Editing a nanobody against a Sphaerotilaceae peroxiredoxin

Target, a peroxiredoxin from Sphaerotilaceae: MKTGPRISLGRRRAAAWTCALPWVLGVRRVQAAPTVIGQSVPWPTIRLLDGRTVVAEQLRGRALVVTFFATDCGYCQRHNQRLDRLARTSGALPLTVLGAALDRDVVPVEAYLARQGYTFPVTMDAAPLRAVLTARRSYPLTCVIDRQGVLREVIPGEMAEDDVMGLAKWATT

Starting nanobody, numbered sequentially like the target: DVQLVESGGGLVQPGGSLRLSCAASESTIKNYIWAWYRQGPGEQRELVAVIFPSGKELYADSVKGRFTISRDNAKNMVYLLMSNLRPEDTAVYYCNRNTNGPWGQGTQVTVSS

Predicted starting complex, target first:
């Protein structure tokens, strides 16, 4: 009973009456705008390529550095090398680096990660992450969520080594 | 995992000084962020001081200006120089580079008149 068969309005042809049409016609079921800097992030459940699932509870008390990247992006490759160094050297702090691959196909991403050897976890769930973190579509893009779950930085473009390492400050507060 | 041995704690009067040492089993301490944590009676472990590979230092507000973190890469040592100690600094002090790995036994600092 919990669902109520609102679907009574023609469900078998879900593709024909999909939620997409109501959104096109201005139905306001669209989720809220991305989080504004200084506000709490409504963290979505995401799945990592290693099979783990990450939920908001697991991130409590940790700073999170999210890098949006594509495997054919040279700037992303250099930037992610610096973020990997941050991930490898920051174990003393409650900080997590997370990669969000913008690629549509997982197979090239897995091959790319095997070649790069990054130590931070990666997800293909870039779309739900982008929906809550940023309206920006550029990459590389770095988002920083502090230990209280608040969005602190949205940084477009490749960051220099000192600036990447400096992101660890958010794990100290 | 790196094995860690903290030492240098003891009983000291308010206003006194101590230098804590952290011996690390690996010779690559300069490549990592290192931190000192402390845990007072009945309290959760809290961050005290941080040293970056570049040598940059960060401190908890409660210890700024009184504590100094440092390292000696040749000796594989991390240090915490504590000055102007207060009773609220009483805790077991731990060094660490990976909080998901094992912790050392720590070293007790007691500040009492």
């Amino acid at each position: 009973m919990k669902t109520g068969p609102r679907i009574s309005l023609g469900r078998r042809r879900a593709a024909a009456w999909t939620c997409a049409l109501p959104w096109v016609l201005g139905v306001r079921r669209v989720q809220a705008a991305p989080t504004v800097i200084g506000q709490s992030v409504p963290w979505p459940t995401i799945r990592l390529l290693d099979g783990r699932t990450v939920v908001a509870e697991q991130l409590r008390g940790r700073a999170l550095v999210v890098t949006f990247f594509a495997t054919d992006c040279g700037y992303c490759q250099r930037h992610n090398q610096r973020l990997d160094r941050l991930a490898r050297t920051s174990g003393a702090l409650p900080l997590t680096v997370l990669g969000a691959a913008l690629d549509r196909d997982v197979v090239p991403v897995e091959a790319y990660l095997a070649r790069q050897g990054y130590t931070f976890p990666v997800t293909m769930d870039a779309a739900p992450l982008r929906a809550v973190l940023t309206a920006r579509r550029s990459y590389p893009l770095t988002c920083v969520i502090d230990r209280q779950g608040v969005l602190r930085e949205v940084i477009p473009g490749e960051m220099a080594e000192d600036d990447v390492m400096g992101l660890a400050k958010w794990a100290t507060t | 995992d790196v094995q860690l041995v903290e030492s240098g704690g003891g009983l000291v009067q308010p206003g006194g000084s101590l230098r804590l040492s952290c011996a690390a089993s690996e010779s690559t301490i300069k490549n990592y962020i290192w931190a000192w944590y402390r845990q007072g009676p009945g309290e959760q472990r809290e961050l005290v001081a941080v040293i970056f590979p570049s040598g940059k230092e960060l401190y908890a507000d409660s210890v700024k200006g009184r504590f100094t973190i440092s390292r000696d890469n040749a000796k594989n040592m991390v240090y915490l120089l504590m000055s102007n100690l207060r009773p609220e600094d009483t805790a077991v002090y731990y060094c660490n580079r990976n909080t998901n790995g094992p912790w050392g036994q720590g070293t007790q600092v007691t500040v009492s008149s």

All structures and binding effects here are computed by structure prediction, so they are plausible estimates rather than measurements.

1. The edit T99->I, in the nanobody's CDR3, is predicted to weaken binding greatly. T99 lies against target A92 and forms a main-chain hydrogen bond with target G91, whereas the variant cannot be placed reliably. Isoleucine is branched like threonine but larger and without a hydroxyl, which may suit this target loop poorly. The starting design remains the incumbent, the best design so far.

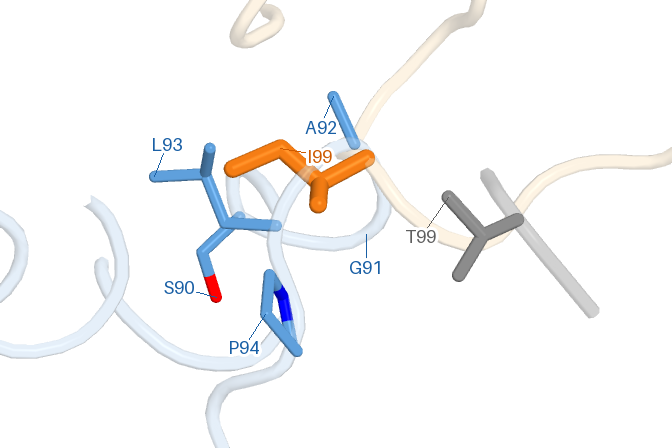
T99->I laid onto the earlier pose beside target S90 to P94, with the old side chain gray, the new one orange and target residues blue. In every panel, a dashed line is a polar contact in that particular model; the text follows the consensus of the predictions, so the two can differ.

2. K30->S, in CDR1, is expected to leave affinity essentially unchanged. Neither lysine nor serine touches the target consistently, so losing the long, charged side chain apparently matters little. The incumbent stands.

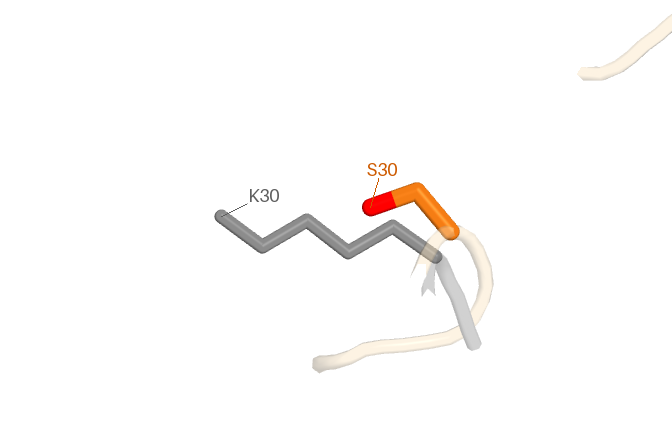
K30->S, with no target residue near enough to draw.

3. With I33->M, also in CDR1, a large reduction in affinity is expected. I33 bonds to target T89 through the main chain and packs against T89, S90 and L93, where a helix gives way to a loop. Methionine yields no dependable binding geometry, suggesting that a flexible hydrophobic chain cannot replace isoleucine's compact, branched shape. I33 stays.

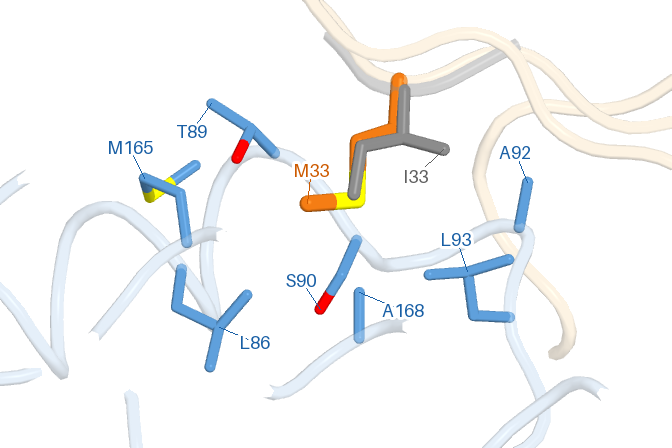
I33->M among target L86, T89, S90, A92, L93, M165 and A168.

4. Together, Y32->N, F52->L, L58->K and T99->A are predicted to weaken binding sharply. The original residues rest on target T89, A168, the K169/T172 pair and A92, respectively, and the variant has no convincing docked position. Three side chains shrink, and the new lysine could repel target K169, but no single edit can be blamed. All are discarded.

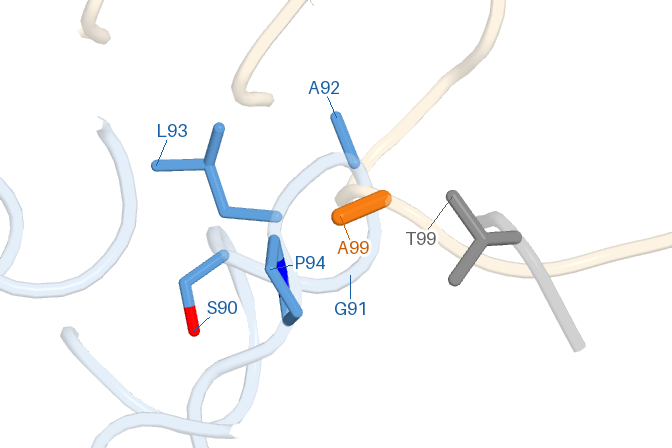
T99->A laid onto the earlier pose, beside target S90 to P94.

5. The CDR2 edit F52->V is expected to reduce affinity substantially. The ring of F52 covers A168 on a target helix, and with valine the complex becomes uncertain. Valine may simply be too short to reach this hydrophobic surface. The incumbent is unchanged.

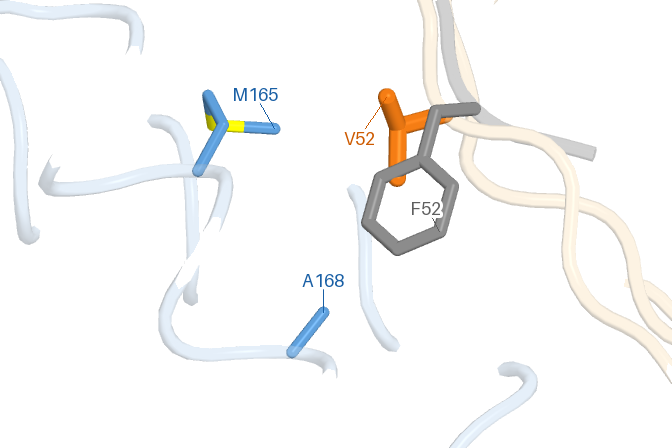
F52->V near target M165 and A168.

6. Binding is predicted to weaken markedly with N96->D in CDR3. N96 only grazes target A92, yet the variant finds no reliable fit. So light a contact does not explain the loss, although a charge may be costly if the site is partly buried. N96 is retained.

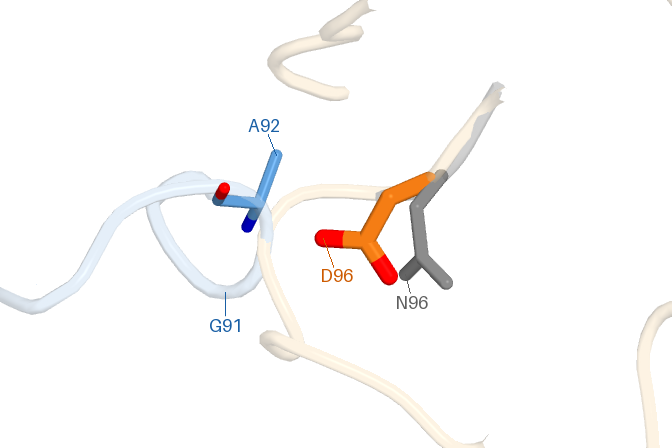
N96->D laid onto the earlier pose, near target G91 and A92.

7. Y32->Q, in CDR1, is expected to reduce affinity considerably. Tyrosine lies against target T89, and glutamine leaves the nanobody without a well-defined position on the target. The broad ring probably offers packing, or support for CDR1, that a flexible amide cannot. The edit is dropped.

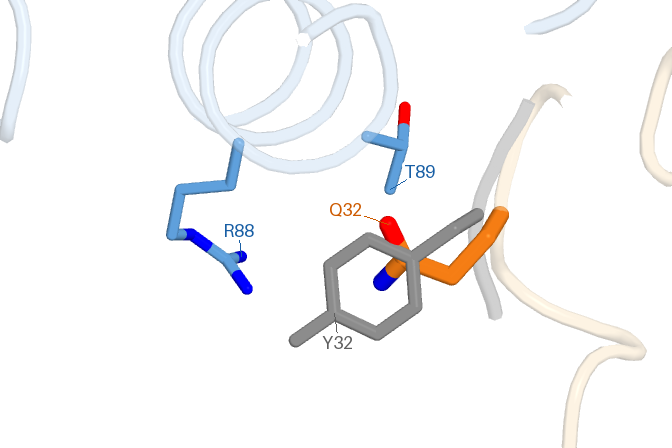
Y32->Q beside target R88 and T89.

8. N100->D, in CDR3, is predicted to strengthen binding. Neither residue makes a lasting contact with the target, so the interface offers no direct explanation; the added negative charge may act on the loop's conformation or on overall electrostatics. This variant becomes the incumbent.

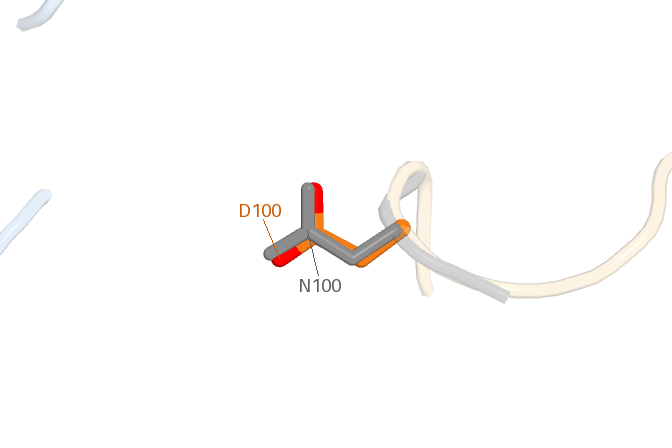
N100->D, with no target residue close enough to show.

9. The combination Y32->W, V50->I, R97->K and T99->S is expected to reduce affinity steeply. In the incumbent, Y32 meets target T89, V50 meets L93, and R97 and T99 hydrogen-bond to the backbone of A92 and G91, respectively. Each edit is chemically conservative, yet together they give no trustworthy complex. The fit may depend on exact shapes, though the individual effects cannot be separated. None is kept.

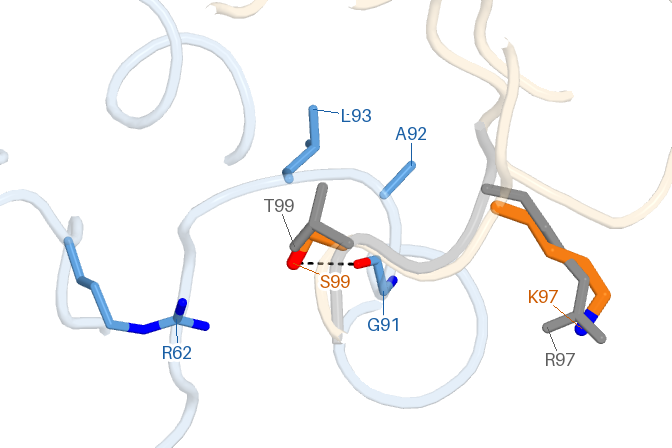
T99->S and R97->K near target R62, G91, A92 and L93.

10. F52->V, now made alongside D100, is again predicted to weaken binding severely. The ring that packs on target A168 is removed, and the placement becomes unreliable, as in step 5. D100 evidently does not compensate for the short side chain, and the incumbent holds.

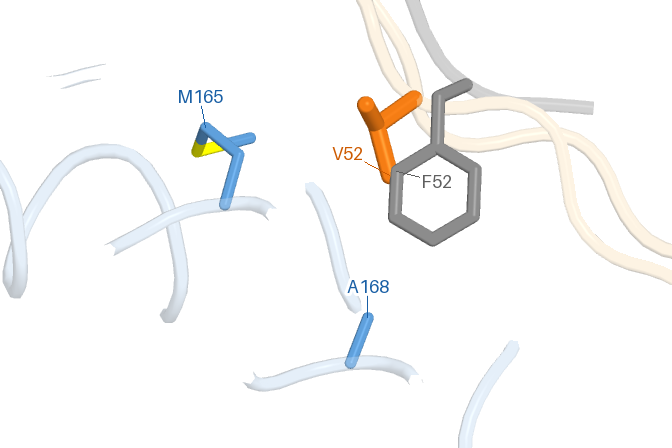
F52->V with target M165 and A168.

11. For N31->Y, F52->N, P53->N and N98->V together, the prediction is much weaker binding. F52 and P53 supply nonpolar contacts with target A168 and M165, while N31 brushes T89 and N98 brushes G91 and A92. No clear binding mode emerges. Polar amides plausibly suit the hydrophobic helix face poorly, but the other edits may contribute. The set is rejected.

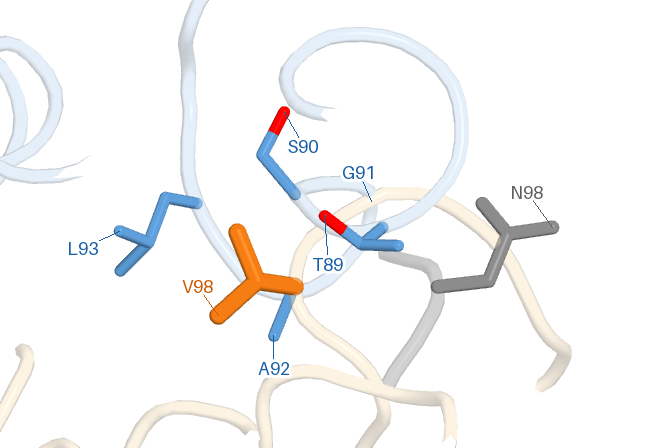
N98->V laid onto the earlier pose, beside target T89 to L93.

12. Y32->Q, I33->E, F52->L and R97->K are jointly expected to reduce affinity greatly. The incumbent's Y32 touches target T89, I33 spans T89, S90, L93 and M165, F52 covers A168, and R97 bonds to the A92 backbone. The variant cannot be docked with confidence. Y32->Q is already unfavorable alone, and glutamate would put a charge beside nonpolar L93 and M165, so the result says little about L52 or K97. The incumbent stays.

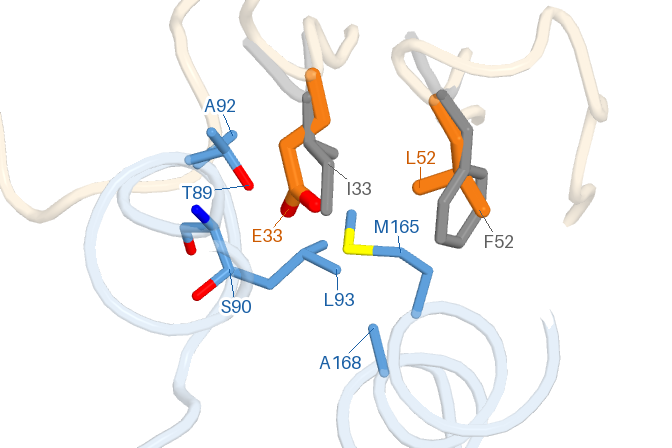
I33->E and F52->L laid onto the earlier pose, near target T89, S90, L93, M165 and A168.

13. The edits F52->L, S54->N, L58->F and T99->R are predicted to strengthen binding greatly. In CDR2, L52 packs on target M165 where F52 touched A168, and N54 hydrogen-bonds to target D162 where serine had no stable partner. F58 lies across G166 and K169, replacing leucine's contacts with K169 and T172; a flat ring suits the surface that a glycine leaves open.

In CDR3, R99 gives up one hydrogen bond to target G91 but keeps the main-chain one, and its packing extends from A92 to L93 and P94. Its long, unbranched stem may follow the loop in a way isoleucine cannot, although its charge comes near the like charge of target R62. The gain belongs to the group, since no edit is tested alone, and all four enter the incumbent.

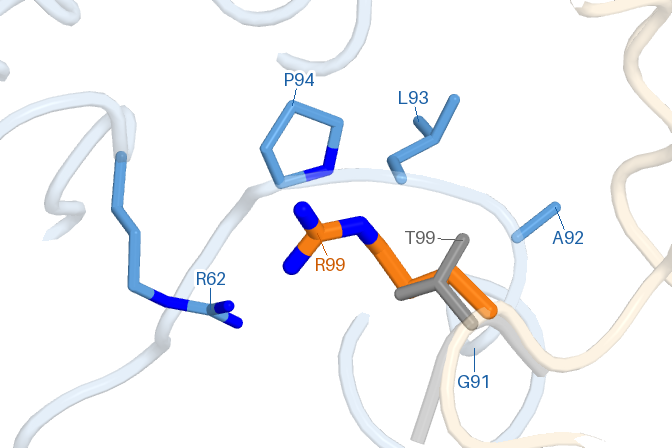
T99->R beside target R62, G91, A92, L93 and P94.

14. A large drop in affinity is expected from I33->L. Leucine preserves the main-chain bond to target T89 and the contacts with S90 and L93, but no longer packs against T89 or M165. The two residues are isomers, so the position of the branch seems to matter, in keeping with the methionine result. Isoleucine remains.

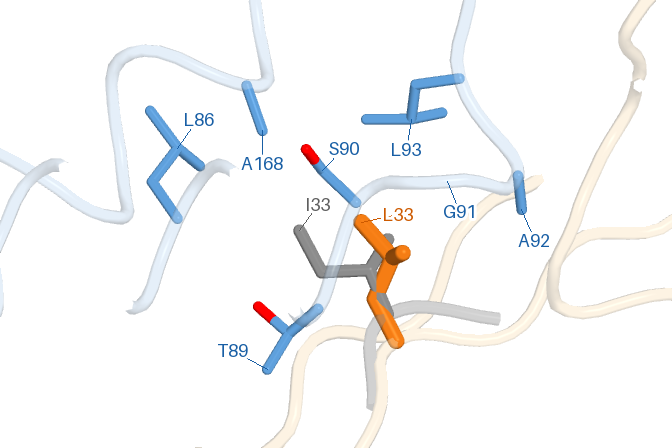
I33->L among target L86, T89 to L93 and A168.

15. I29->F, in CDR1, is expected to enhance affinity. Neither side chain engages the target steadily, so contacts do not account for the change. The ring might pack within the nanobody and steady the loop that presents Y32 and I33. F29 joins the incumbent.

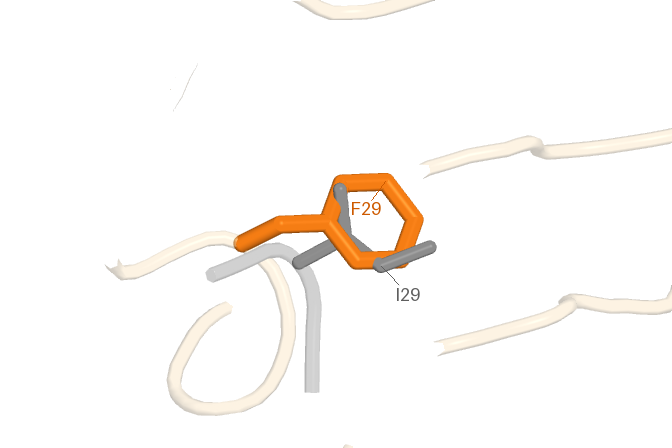
I29->F, with no target residue within drawing range.

16. N98->L, in CDR3, is predicted to weaken binding drastically. N98 makes only glancing contact with target G91 and A92, but with leucine the arrangement of the two proteins is uncertain. Asparagine may help shape the loop between R97 and R99, a role those contacts would not reveal. The edit is set aside.

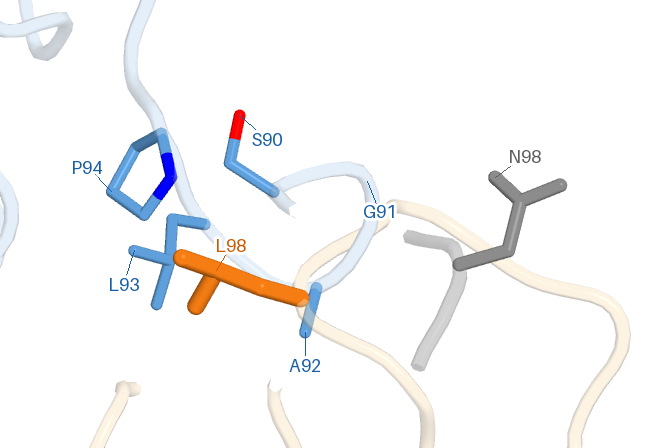
N98->L laid onto the earlier pose, beside target S90 to P94.

17. Combining Y32->F, I33->K, F58->W and Y59->W is expected to reduce affinity sharply. Y32 and I33 sit against target T89, with I33 also reaching S90, L93 and M165; F58 covers G166, A168 and K169, and Y59 skims T172. The variant has no credible placement. Lysine at the shape-sensitive position 33 is a likely cause, but the aromatic edits cannot be judged separately. The incumbent is retained.

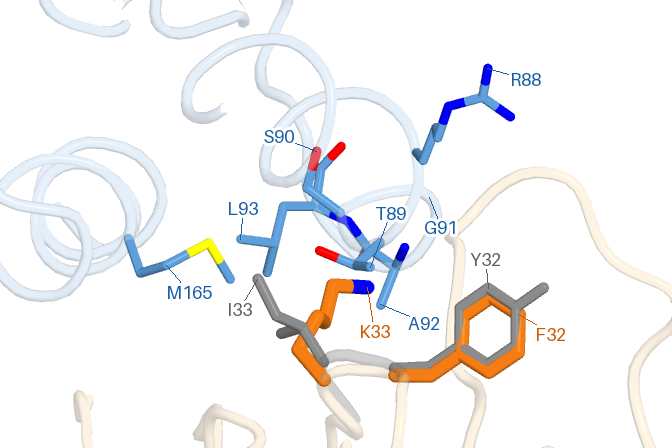
I33->K and Y32->F laid onto the earlier pose, near target R88 to L93 and M165.

18. R97->Q, in CDR3, is predicted to leave binding about the same. Both residues hydrogen-bond to target A92 through the main chain, which presumably makes the positive charge dispensable. The incumbent keeps R97.

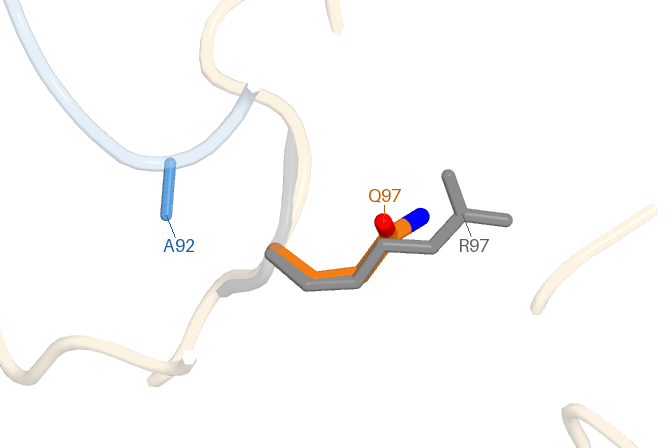
R97->Q beside target A92.

The best design carries I29->F, F52->L, S54->N, L58->F, T99->R and N100->D. It has a confidently modelled interface and is predicted to bind much more strongly than the starting nanobody.

Final sequence: DVQLVESGGGLVQPGGSLRLSCAASESTFKNYIWAWYRQGPGEQRELVAVILPNGKEFYADSVKGRFTISRDNAKNMVYLLMSNLRPEDTAVYYCNRNRDGPWGQGTQVTVSS

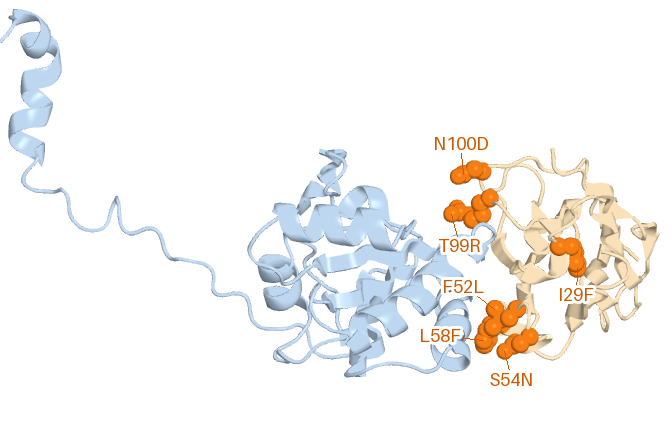
The whole final complex, with the target pale blue, the nanobody pale orange and the side chains that differ from the start as orange spheres.

On this target, the predictions favor a binder that combines backbone hydrogen bonds along T89 to A92 with close nonpolar packing. Nanobody positions 33, 97 and 99 bond through their main chains to target T89, A92 and G91, and framework Y37 also bonds to the A92 backbone. Position 33 favors isoleucine specifically and position 32 a tyrosine, while hydrophobic framework L47 and CDR2 V50 cover target L93 and T172. Position 97 accepts glutamine as well as arginine.

Along the target helix from D162 to T172, the favored set is leucine at nanobody position 52 against M165, an amide at 54 for D162, and phenylalanine at 58 over G166, A168 and K169. These are supported only as a group with R99, whose long side chain lies along target A92 to P94. F29 and D100 also improve predicted affinity, without steady target contact.

The predictions argue against methionine or leucine at nanobody position 33, glutamine at 32, valine at 52 and isoleucine at 99. They also disfavor aspartate at 96 and leucine at 98, where the original asparagines appear important despite touching the target only lightly.